# A nanobody against a RAMA domain

The surface covered by this nanobody combined loops and helices of its target, a RAMA domain-containing protein from Alphaproteobacteria, and presented aromatic, polar and charged side chains. All structures were computed, and each verdict reflects a predicted interface score rather than a measured affinity.

Target sequence: MEAGLIKTGATLYDSRRRHTARVRSDGTLVSRDMTGSIHQIGAHVQGAPACNGWTFWHVENRGDLVPLDRLREEIRAISHA

Starting nanobody: QVQLQESGGGLVQPGGSLRLSCAASGSLSGFIQIGWYRQDPGKGRELVALIYDDGDTSYAGSVKGRFTISRDNAKNTVYLEMSSLKPEDTAVYYCNAIFEDEDGENEQFWGQGTQVTVSS

Predicted starting complex, target first:
């Protein structure tokens, strides 16, 4: 995950708020006792062989969930403006 | 709208190698993930390998260490390098790509498939 995209220690959620993970300083996630990429942890919490973590994980913004791919695009757009 | 064309399948002996290619009719820069699935007759498609738009990858446990997925954006092509092939790798291999539209909804594209047969 891109450095500085999400604050270290932030909690991420799936779209239904059923699964959570914490963001580490290196941009990996931790959920329960497993650490890995946004894709690995997304697959792990679902019990699935694979997961696109950019669309699976969301950050909470004023009560709304924003998927990571949307946040990434918004930040990139600001950087070019 | 986007078309995917697989190539590189064929007959190979156990322990052999093949390289599959998936050529897209349009730019790969617009896809959020692309990869390979395989299917035995009468069964569902199972994941083989994925590459995400950040360059990270996922592999099925049965192929990890033997198969490598890569992407060449200049050629709009994704490759699957298969080594140490086993008879159980025999299947039709399909390319799959997912695009997220402006409304955030996923759109999937599939190739026609290419046969890989591993047999003495």
């Amino acid at each position: 995950m891109e450095a500085g995209l999400i604050k270290t220690g932030a909690t991420l959620y799936d779209s239904r708020r059923r699964h959570t993970a914490r963001v580490r300083s290196d941009g990996t996630l931790v959920s329960r006792d497993m650490t890995g990429s946004i894709h690995q942890i997304g697959a792990h919490v679902q019990g699935a062989p694979a997961c696109n973590g950019w669309t699976f994980w969301h950050v909470e913004n004023r009560g709304d969930l924003v998927p990571l791919d949307r946040l990434r695009e918004e930040i990139r757009a600001i950087s070019h403006a | 709208q986007v078309q995917l064309q697989e190539s590189g399948g064929g007959l190979v002996q156990p322990g052999g190698s093949l390289r599959l290619s998936c050529a897209a009719s349009g730019s790969l820069s617009g896809f959020i993930q692309i990869g390979w699935y395989r299917q035995d007759p009468g069964k569902g498609r199972e994941l083989v390998a994925l590459i995400y738009d950040d360059g990270d990858t996922s592999y099925a446990g049965s192929v990890k260490g033997r198969f490598t997925i890569s992407r060449d954006n200049a050629k709009n092509t994704v490759y699957l390098e298969m080594s140490s092939l086993k008879p159980e790798d025999t299947a039709v291999y399909y390319c799959n790509a997912i695009f997220e539209d402006e409304d955030g909804e996923n759109e999937q594209f599939w190739g026609q498939g290419t046969q890989v047969t591993v047999s003495s």

Numbering runs sequentially along each chain, without an antibody scheme. Residues marked "target" belong to the target, and all others to the nanobody. At the outset, CDR1 met target N52, framework L47 rested on target P49, and CDR2 lay around target H39. Each step was compared with the incumbent, the best design up to that point.

## 1. I32L+L50I

I32L+L50I was predicted to bind better and became the incumbent. In CDR1, residue 32 kept its backbone hydrogen bond to target N52, while in CDR2, residue 50 still only grazed target A50. Both substitutions exchanged hydrophobic isomers, and the unchanged contacts did not explain the gain.

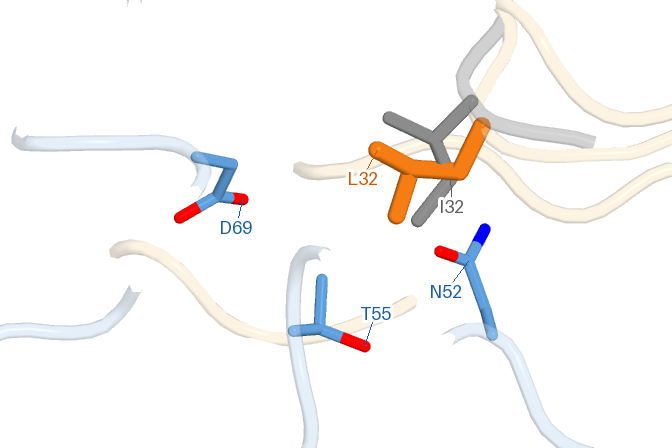
I32L near target N52, T55 and D69, with the old side chain gray, the new one orange and target residues blue. Here and below, any dashes link polar atoms that lie close in one sampled model; the text counts only contacts that most of the models share.

## 2. Q33M+D53Y

Q33M+D53Y ranked far worse. Q33 in CDR1 had hydrogen-bonded to target N52, and D53 in CDR2 had formed a salt bridge with target R72. The variant could not be placed reliably. Methionine lacks the amide and tyrosine the charge, so either loss could have been responsible.

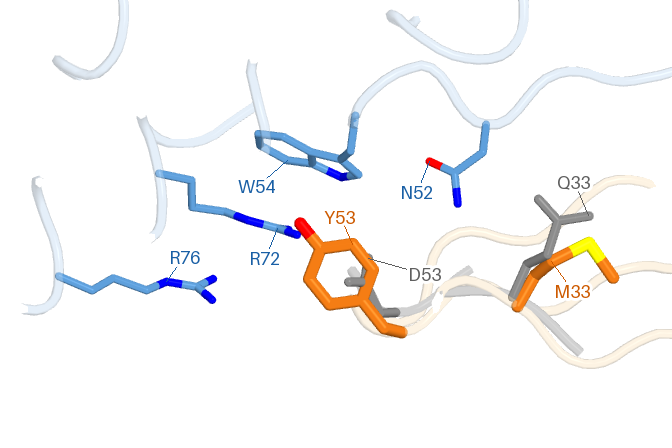
Q33M+D53Y laid onto the incumbent's pose, with target N52, W54, R72 and R76.

## 3. D54S

With D54S, predicted binding was much weaker, and the binding mode became uncertain. D54 in CDR2 had both hydrogen-bonded to and packed against target H39 and W54. Serine is shorter and neutral, and probably could not engage both rings as the carboxylate had.

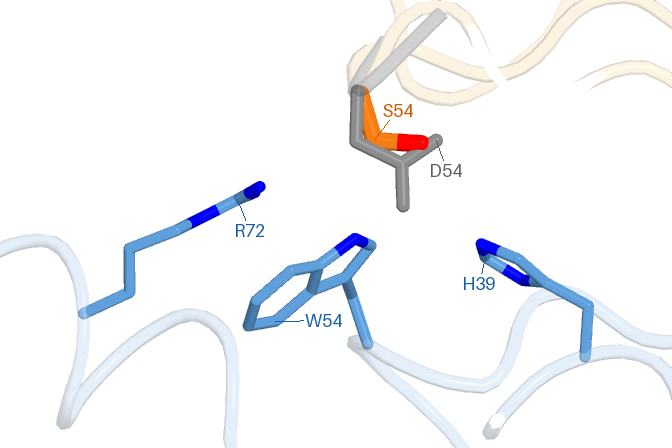
D54S laid onto the incumbent's pose, with target H39, W54 and R72.

## 4. D56S

D56S was predicted to be strongly deleterious. In the incumbent, this CDR2 aspartate lay against target H39, whereas the serine variant had no dependable pose. The size of the penalty suggested that aspartate's reach or charge mattered more than that modest contact implied.

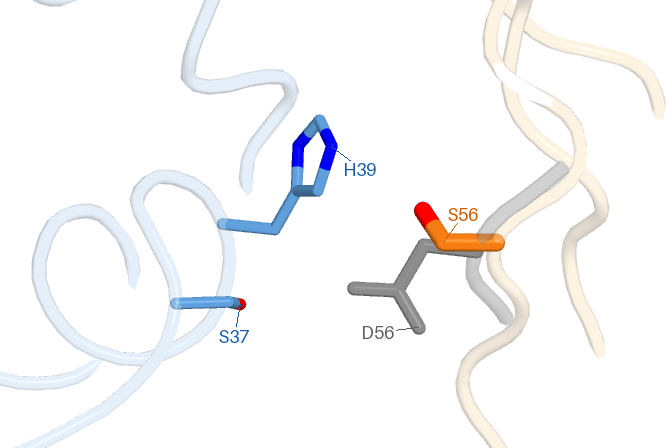
D56S laid onto the incumbent's pose, with target S37 and H39.

## 5. Y52N+D54S

Y52N+D54S was far inferior by the score and gave no trustworthy complex. Y52 in CDR2 had packed against target H39, C51 and N52 and hydrogen-bonded to the target C51 backbone. Asparagine offers much less surface, but since D54S was already very costly alone, the effect of Y52N remained unknown.

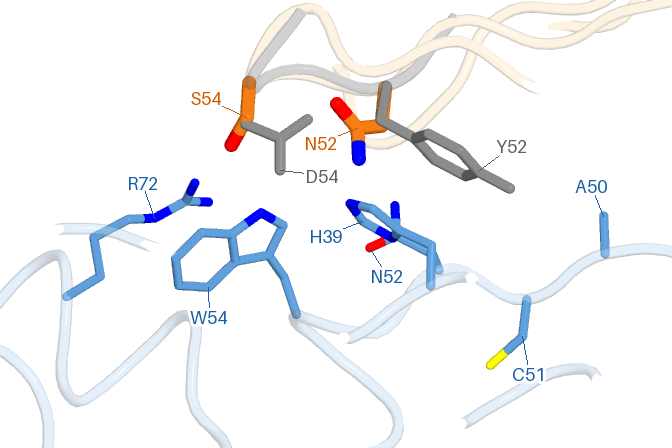
Y52N+D54S laid onto the incumbent's pose, with target H39, C51, N52 and W54.

## 6. Y52P+D53S

Y52P+D53S was predicted to bind much worse, with its position on the target unresolved. The pair removed the ring lying on target H39, C51 and N52 and the charge facing target R72. Proline may also have distorted CDR2, though these effects could not be separated.

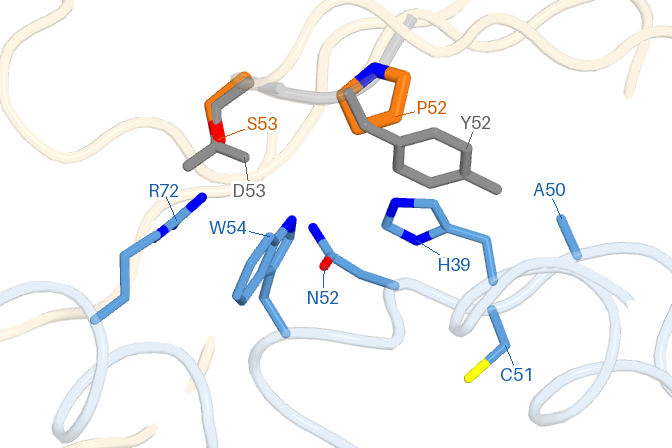
Y52P+D53S laid onto the incumbent's pose, with target H39, C51, N52 and R72.

## 7. D54Y

D54Y ranked far below the incumbent, and no convincing pose emerged. An aromatic side chain might seem suited to target H39 and W54, but aspartate had supplied hydrogen bonds as well as packing. Together with D54S, this suggested a need for a compact carboxylate.

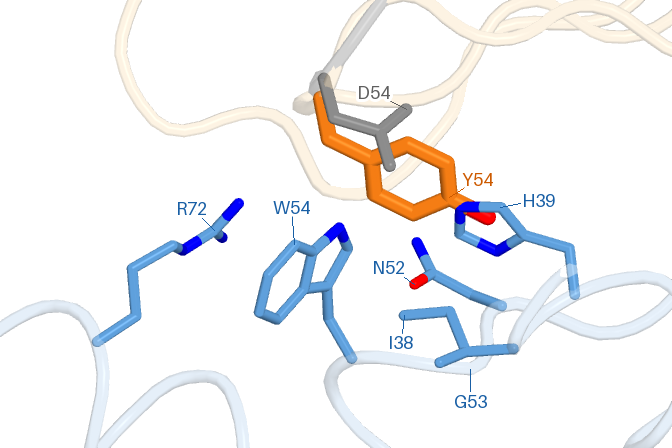
D54Y laid onto the incumbent's pose, with target H39, N52, W54 and R72.

## 8. L32T+Q33S+Y52V

Predicted binding fell sharply with L32T+Q33S+Y52V. All three original residues had met target N52: L32 through its backbone, Q33 by hydrogen bonding and Y52 by packing. Smaller side chains plausibly left that asparagine poorly enclosed, but the model was too uncertain to show it.

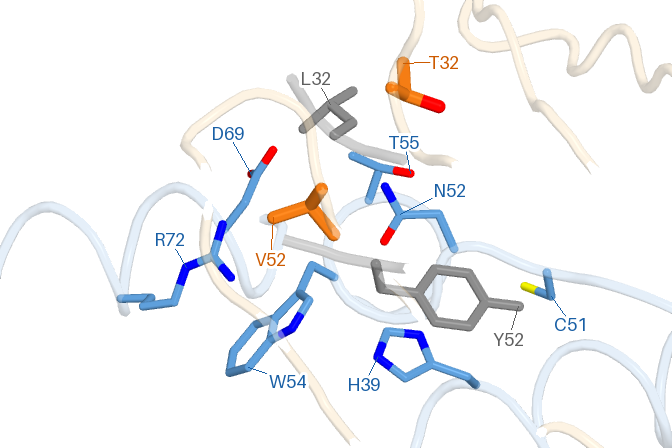
L32T and Y52V, with target H39, C51, N52 and T55.

## 9. D53E+D56G

D53E+D56G was inferior by the score, though less drastically, and its pose was doubtful. Glutamate preserved the charge that had paired with target R72 but lengthened the side chain, while glycine removed the side chain resting on target H39. Neither substitution could be blamed individually.

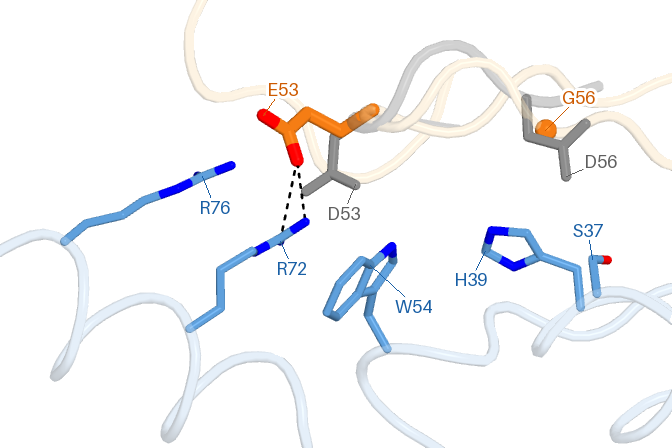
D53E+D56G, with target S37, H39, W54 and R72.

## 10. L32I+D54G

L32I+D54G ranked much worse and lacked a reliable docking position. Isoleucine had supported the backbone bond to target N52 in the starting design. The likelier cause was therefore glycine, which left no side chain to meet target H39 and W54.

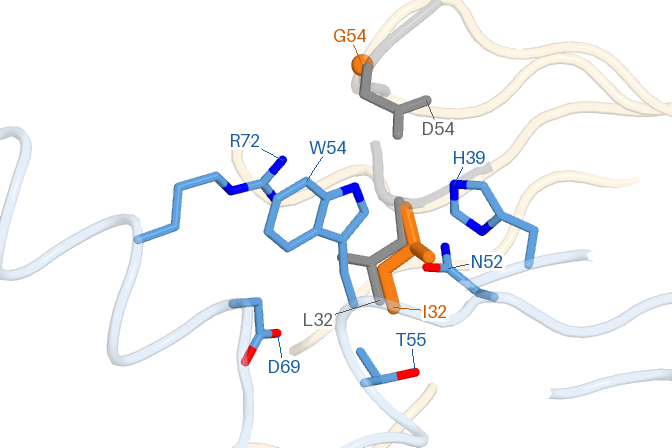
L32I+D54G laid onto the incumbent's pose, with target H39, N52 and W54.

## 11. E100R

E100R was predicted to be beneficial and was carried forward. E100 in CDR3 had placed a negative charge close to target D69, whereas arginine packed against that aspartate and formed a salt bridge with it. Turning repulsion into attraction apparently outweighed an accompanying loss of packing between D54 and target W54.

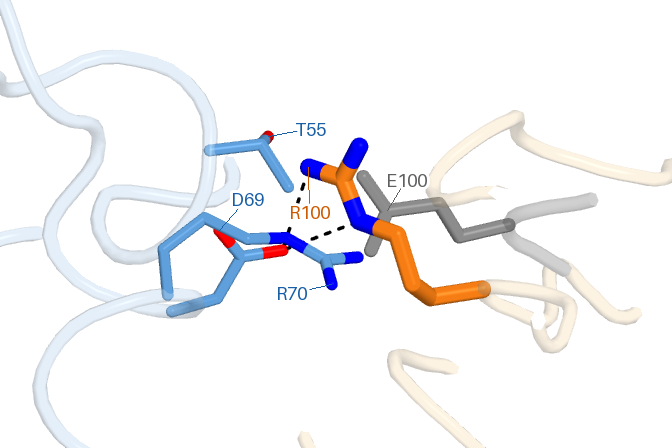
E100R, with target T55, D69 and R70.

## 12. F99R+E102S+D103K

Predicted binding was stronger with F99R+E102S+D103K, which became the new incumbent. None of these CDR3 positions touched the target consistently, before or after, but D54 regained its packing on target W54. The acidic loop's shift toward positive charge, or a change in its shape, may have helped indirectly. No single substitution could be credited.

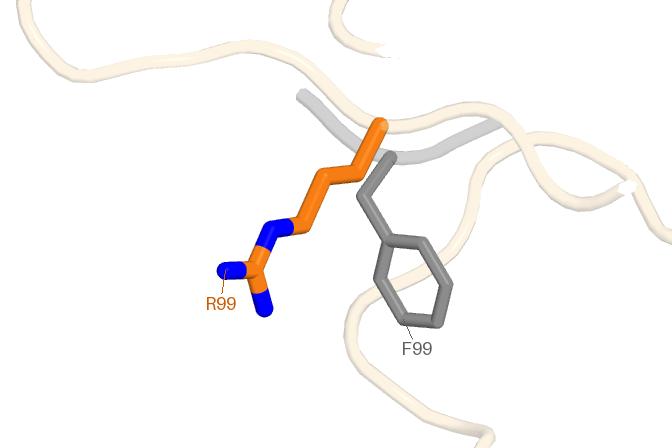
F99R, with no target residue close enough to be drawn.

## 13. Q108R

Q108R was predicted to be neutral and was not retained. Neither glutamine nor arginine at this CDR3 position made a lasting contact with the target. Additional positive charge evidently brought no automatic benefit.

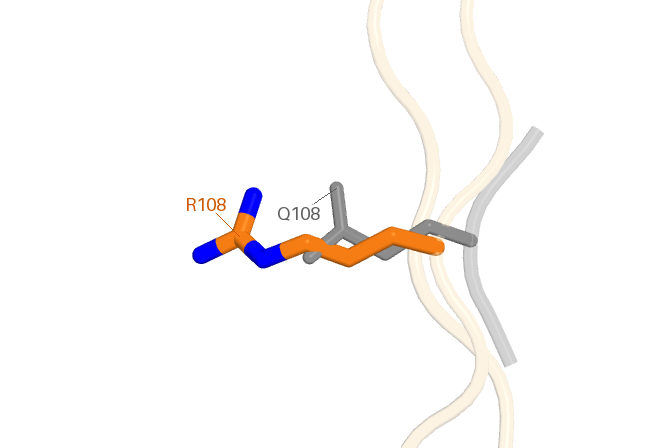
Q108R, with no target residue within drawing range.

## 14. L32F+Y52F+R100E

L32F+Y52F+R100E was predicted to bind far worse, leaving no credible pose. R100 had by now been packing on target T55 while pairing with target D69, and glutamate reinstated the like charge. Y52F also removed the hydroxyl that presumably bonded to the target C51 backbone, and L32F added bulk near target N52. All three may have contributed.

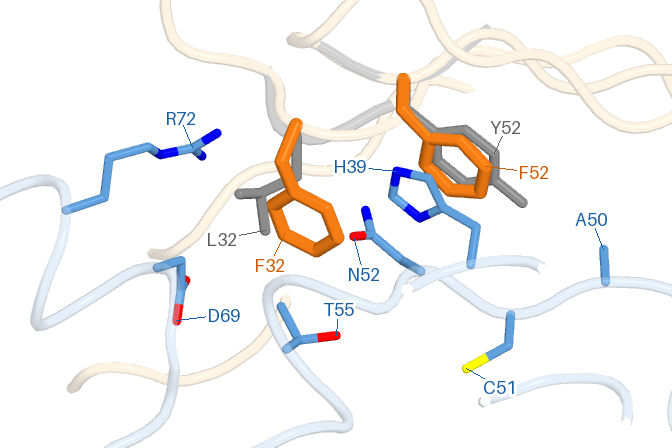
L32F and Y52F laid onto the incumbent's pose, with target H39, C51, N52 and D69.

## 15. Y52D+D54Y+S58F

Y52D+D54Y+S58F ranked far worse, and its placement was unreliable. In CDR2, S58 had only brushed target A50, whereas Y52 and D54 had both engaged target H39. Swapping the ring and the carboxylate apparently did not preserve their roles, although D54Y alone could have accounted for the decline.

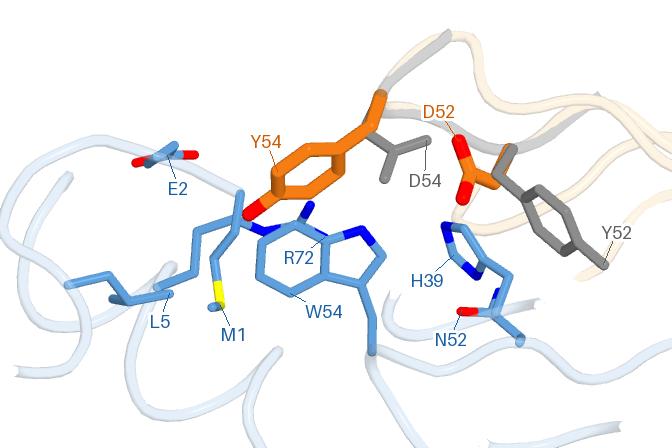
Y52D and D54Y laid onto the incumbent's pose, with target H39, N52, W54 and R72.

## 16. L32I+D54G

L32I+D54G, now made with the revised CDR3, was again far inferior by the score, with no settled pose. The salt bridge available to target D69 seemingly could not compensate for stripping away the side chain that engaged target H39 and W54.

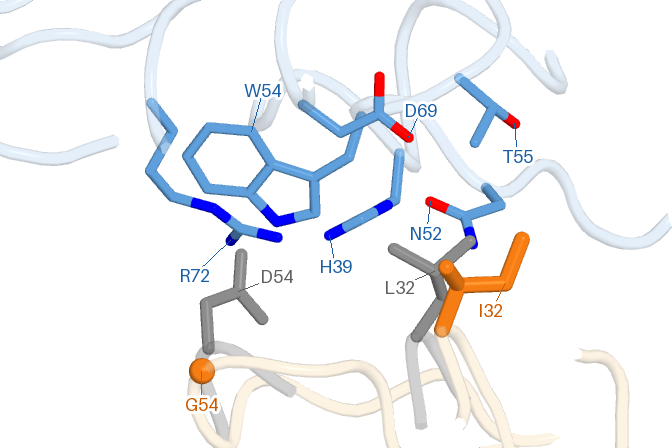
L32I+D54G, with target H39, N52, W54 and D69.

## 17. L32E+D54V+R100W

L32E+D54V+R100W was predicted to be highly deleterious and yielded no dependable complex. Valine cannot make aspartate's side-chain hydrogen bonds to target H39 and W54, and tryptophan cannot form a salt bridge with target D69. Glutamate at 32 also put a negative charge near target D69. Their individual costs were unresolved.

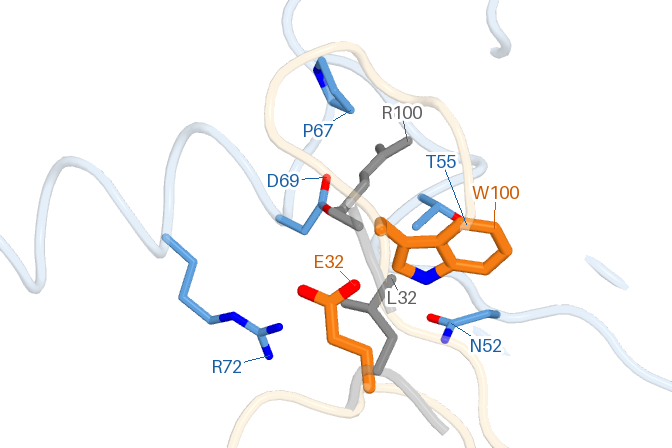
L32E and R100W laid onto the incumbent's pose, with target N52, T55, D69 and R72.

## 18. D54Y+R100Y

Predicted binding was far weaker with D54Y+R100Y, and the pose was ambiguous. Neutral rings replaced both the carboxylate at target H39 and W54 and the positive charge at target D69. Because D54Y was very costly by itself, this said little about tyrosine at 100.

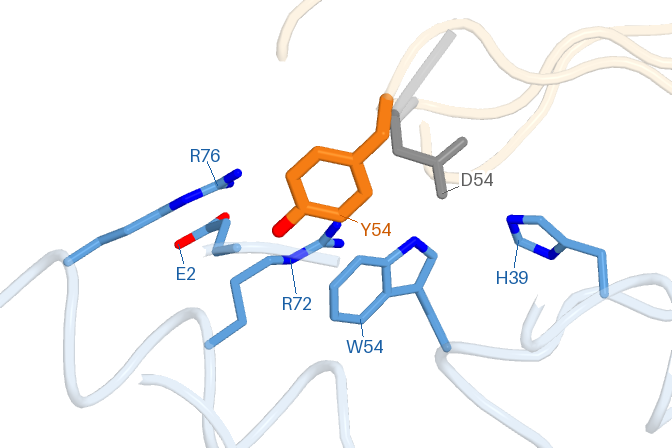
D54Y laid onto the incumbent's pose, with target H39, W54 and R72.

## What the target wants from a binder

The best design came from step 12 and carried I32L+L50I+F99R+E100R+E102S+D103K. It ranked far better than the start, although its predicted interface was only moderately confident.

Final nanobody: QVQLQESGGGLVQPGGSLRLSCAASGSLSGFLQIGWYRQDPGKGRELVAIIYDDGDTSYAGSVKGRFTISRDNAKNTVYLEMSSLKPEDTAVYYCNAIRRDSKGENEQFWGQGTQVTVSS

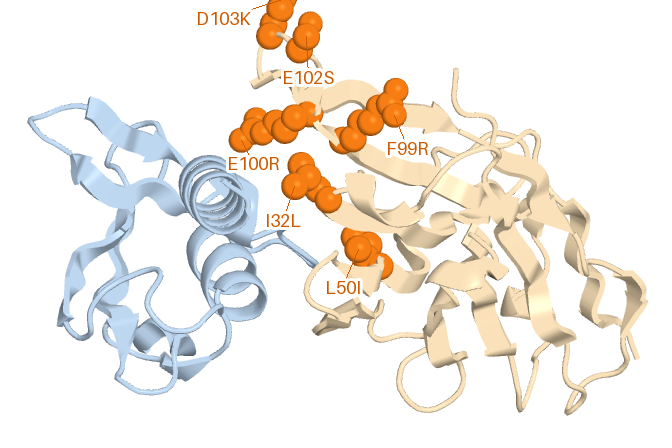
The final complex, with the target pale blue, the nanobody pale orange and side chains differing from the start as orange spheres.

The predictions favored an acidic CDR2 built around an aromatic residue. The evidence was firmest for aspartate at 54, engaging target H39 and W54, and aspartate at 56, which in the final model packed on target H39 and hydrogen-bonded to target S37. Y52 on target H39, C51 and N52, D53 opposite target R72, and the Q33 amide at target N52 also appeared worth keeping, though none was tested alone. The L32 backbone at target N52 and the hydrophobic L47 on target P49 rounded out that side of the interface.

In CDR3, the predictions favored arginine at 100, packing on target T55 and pairing with target D69, within a less acidic loop. They argued against a negative charge facing target D69, against trading D54 for smaller, hydrophobic or aromatic residues, and against shortening D56.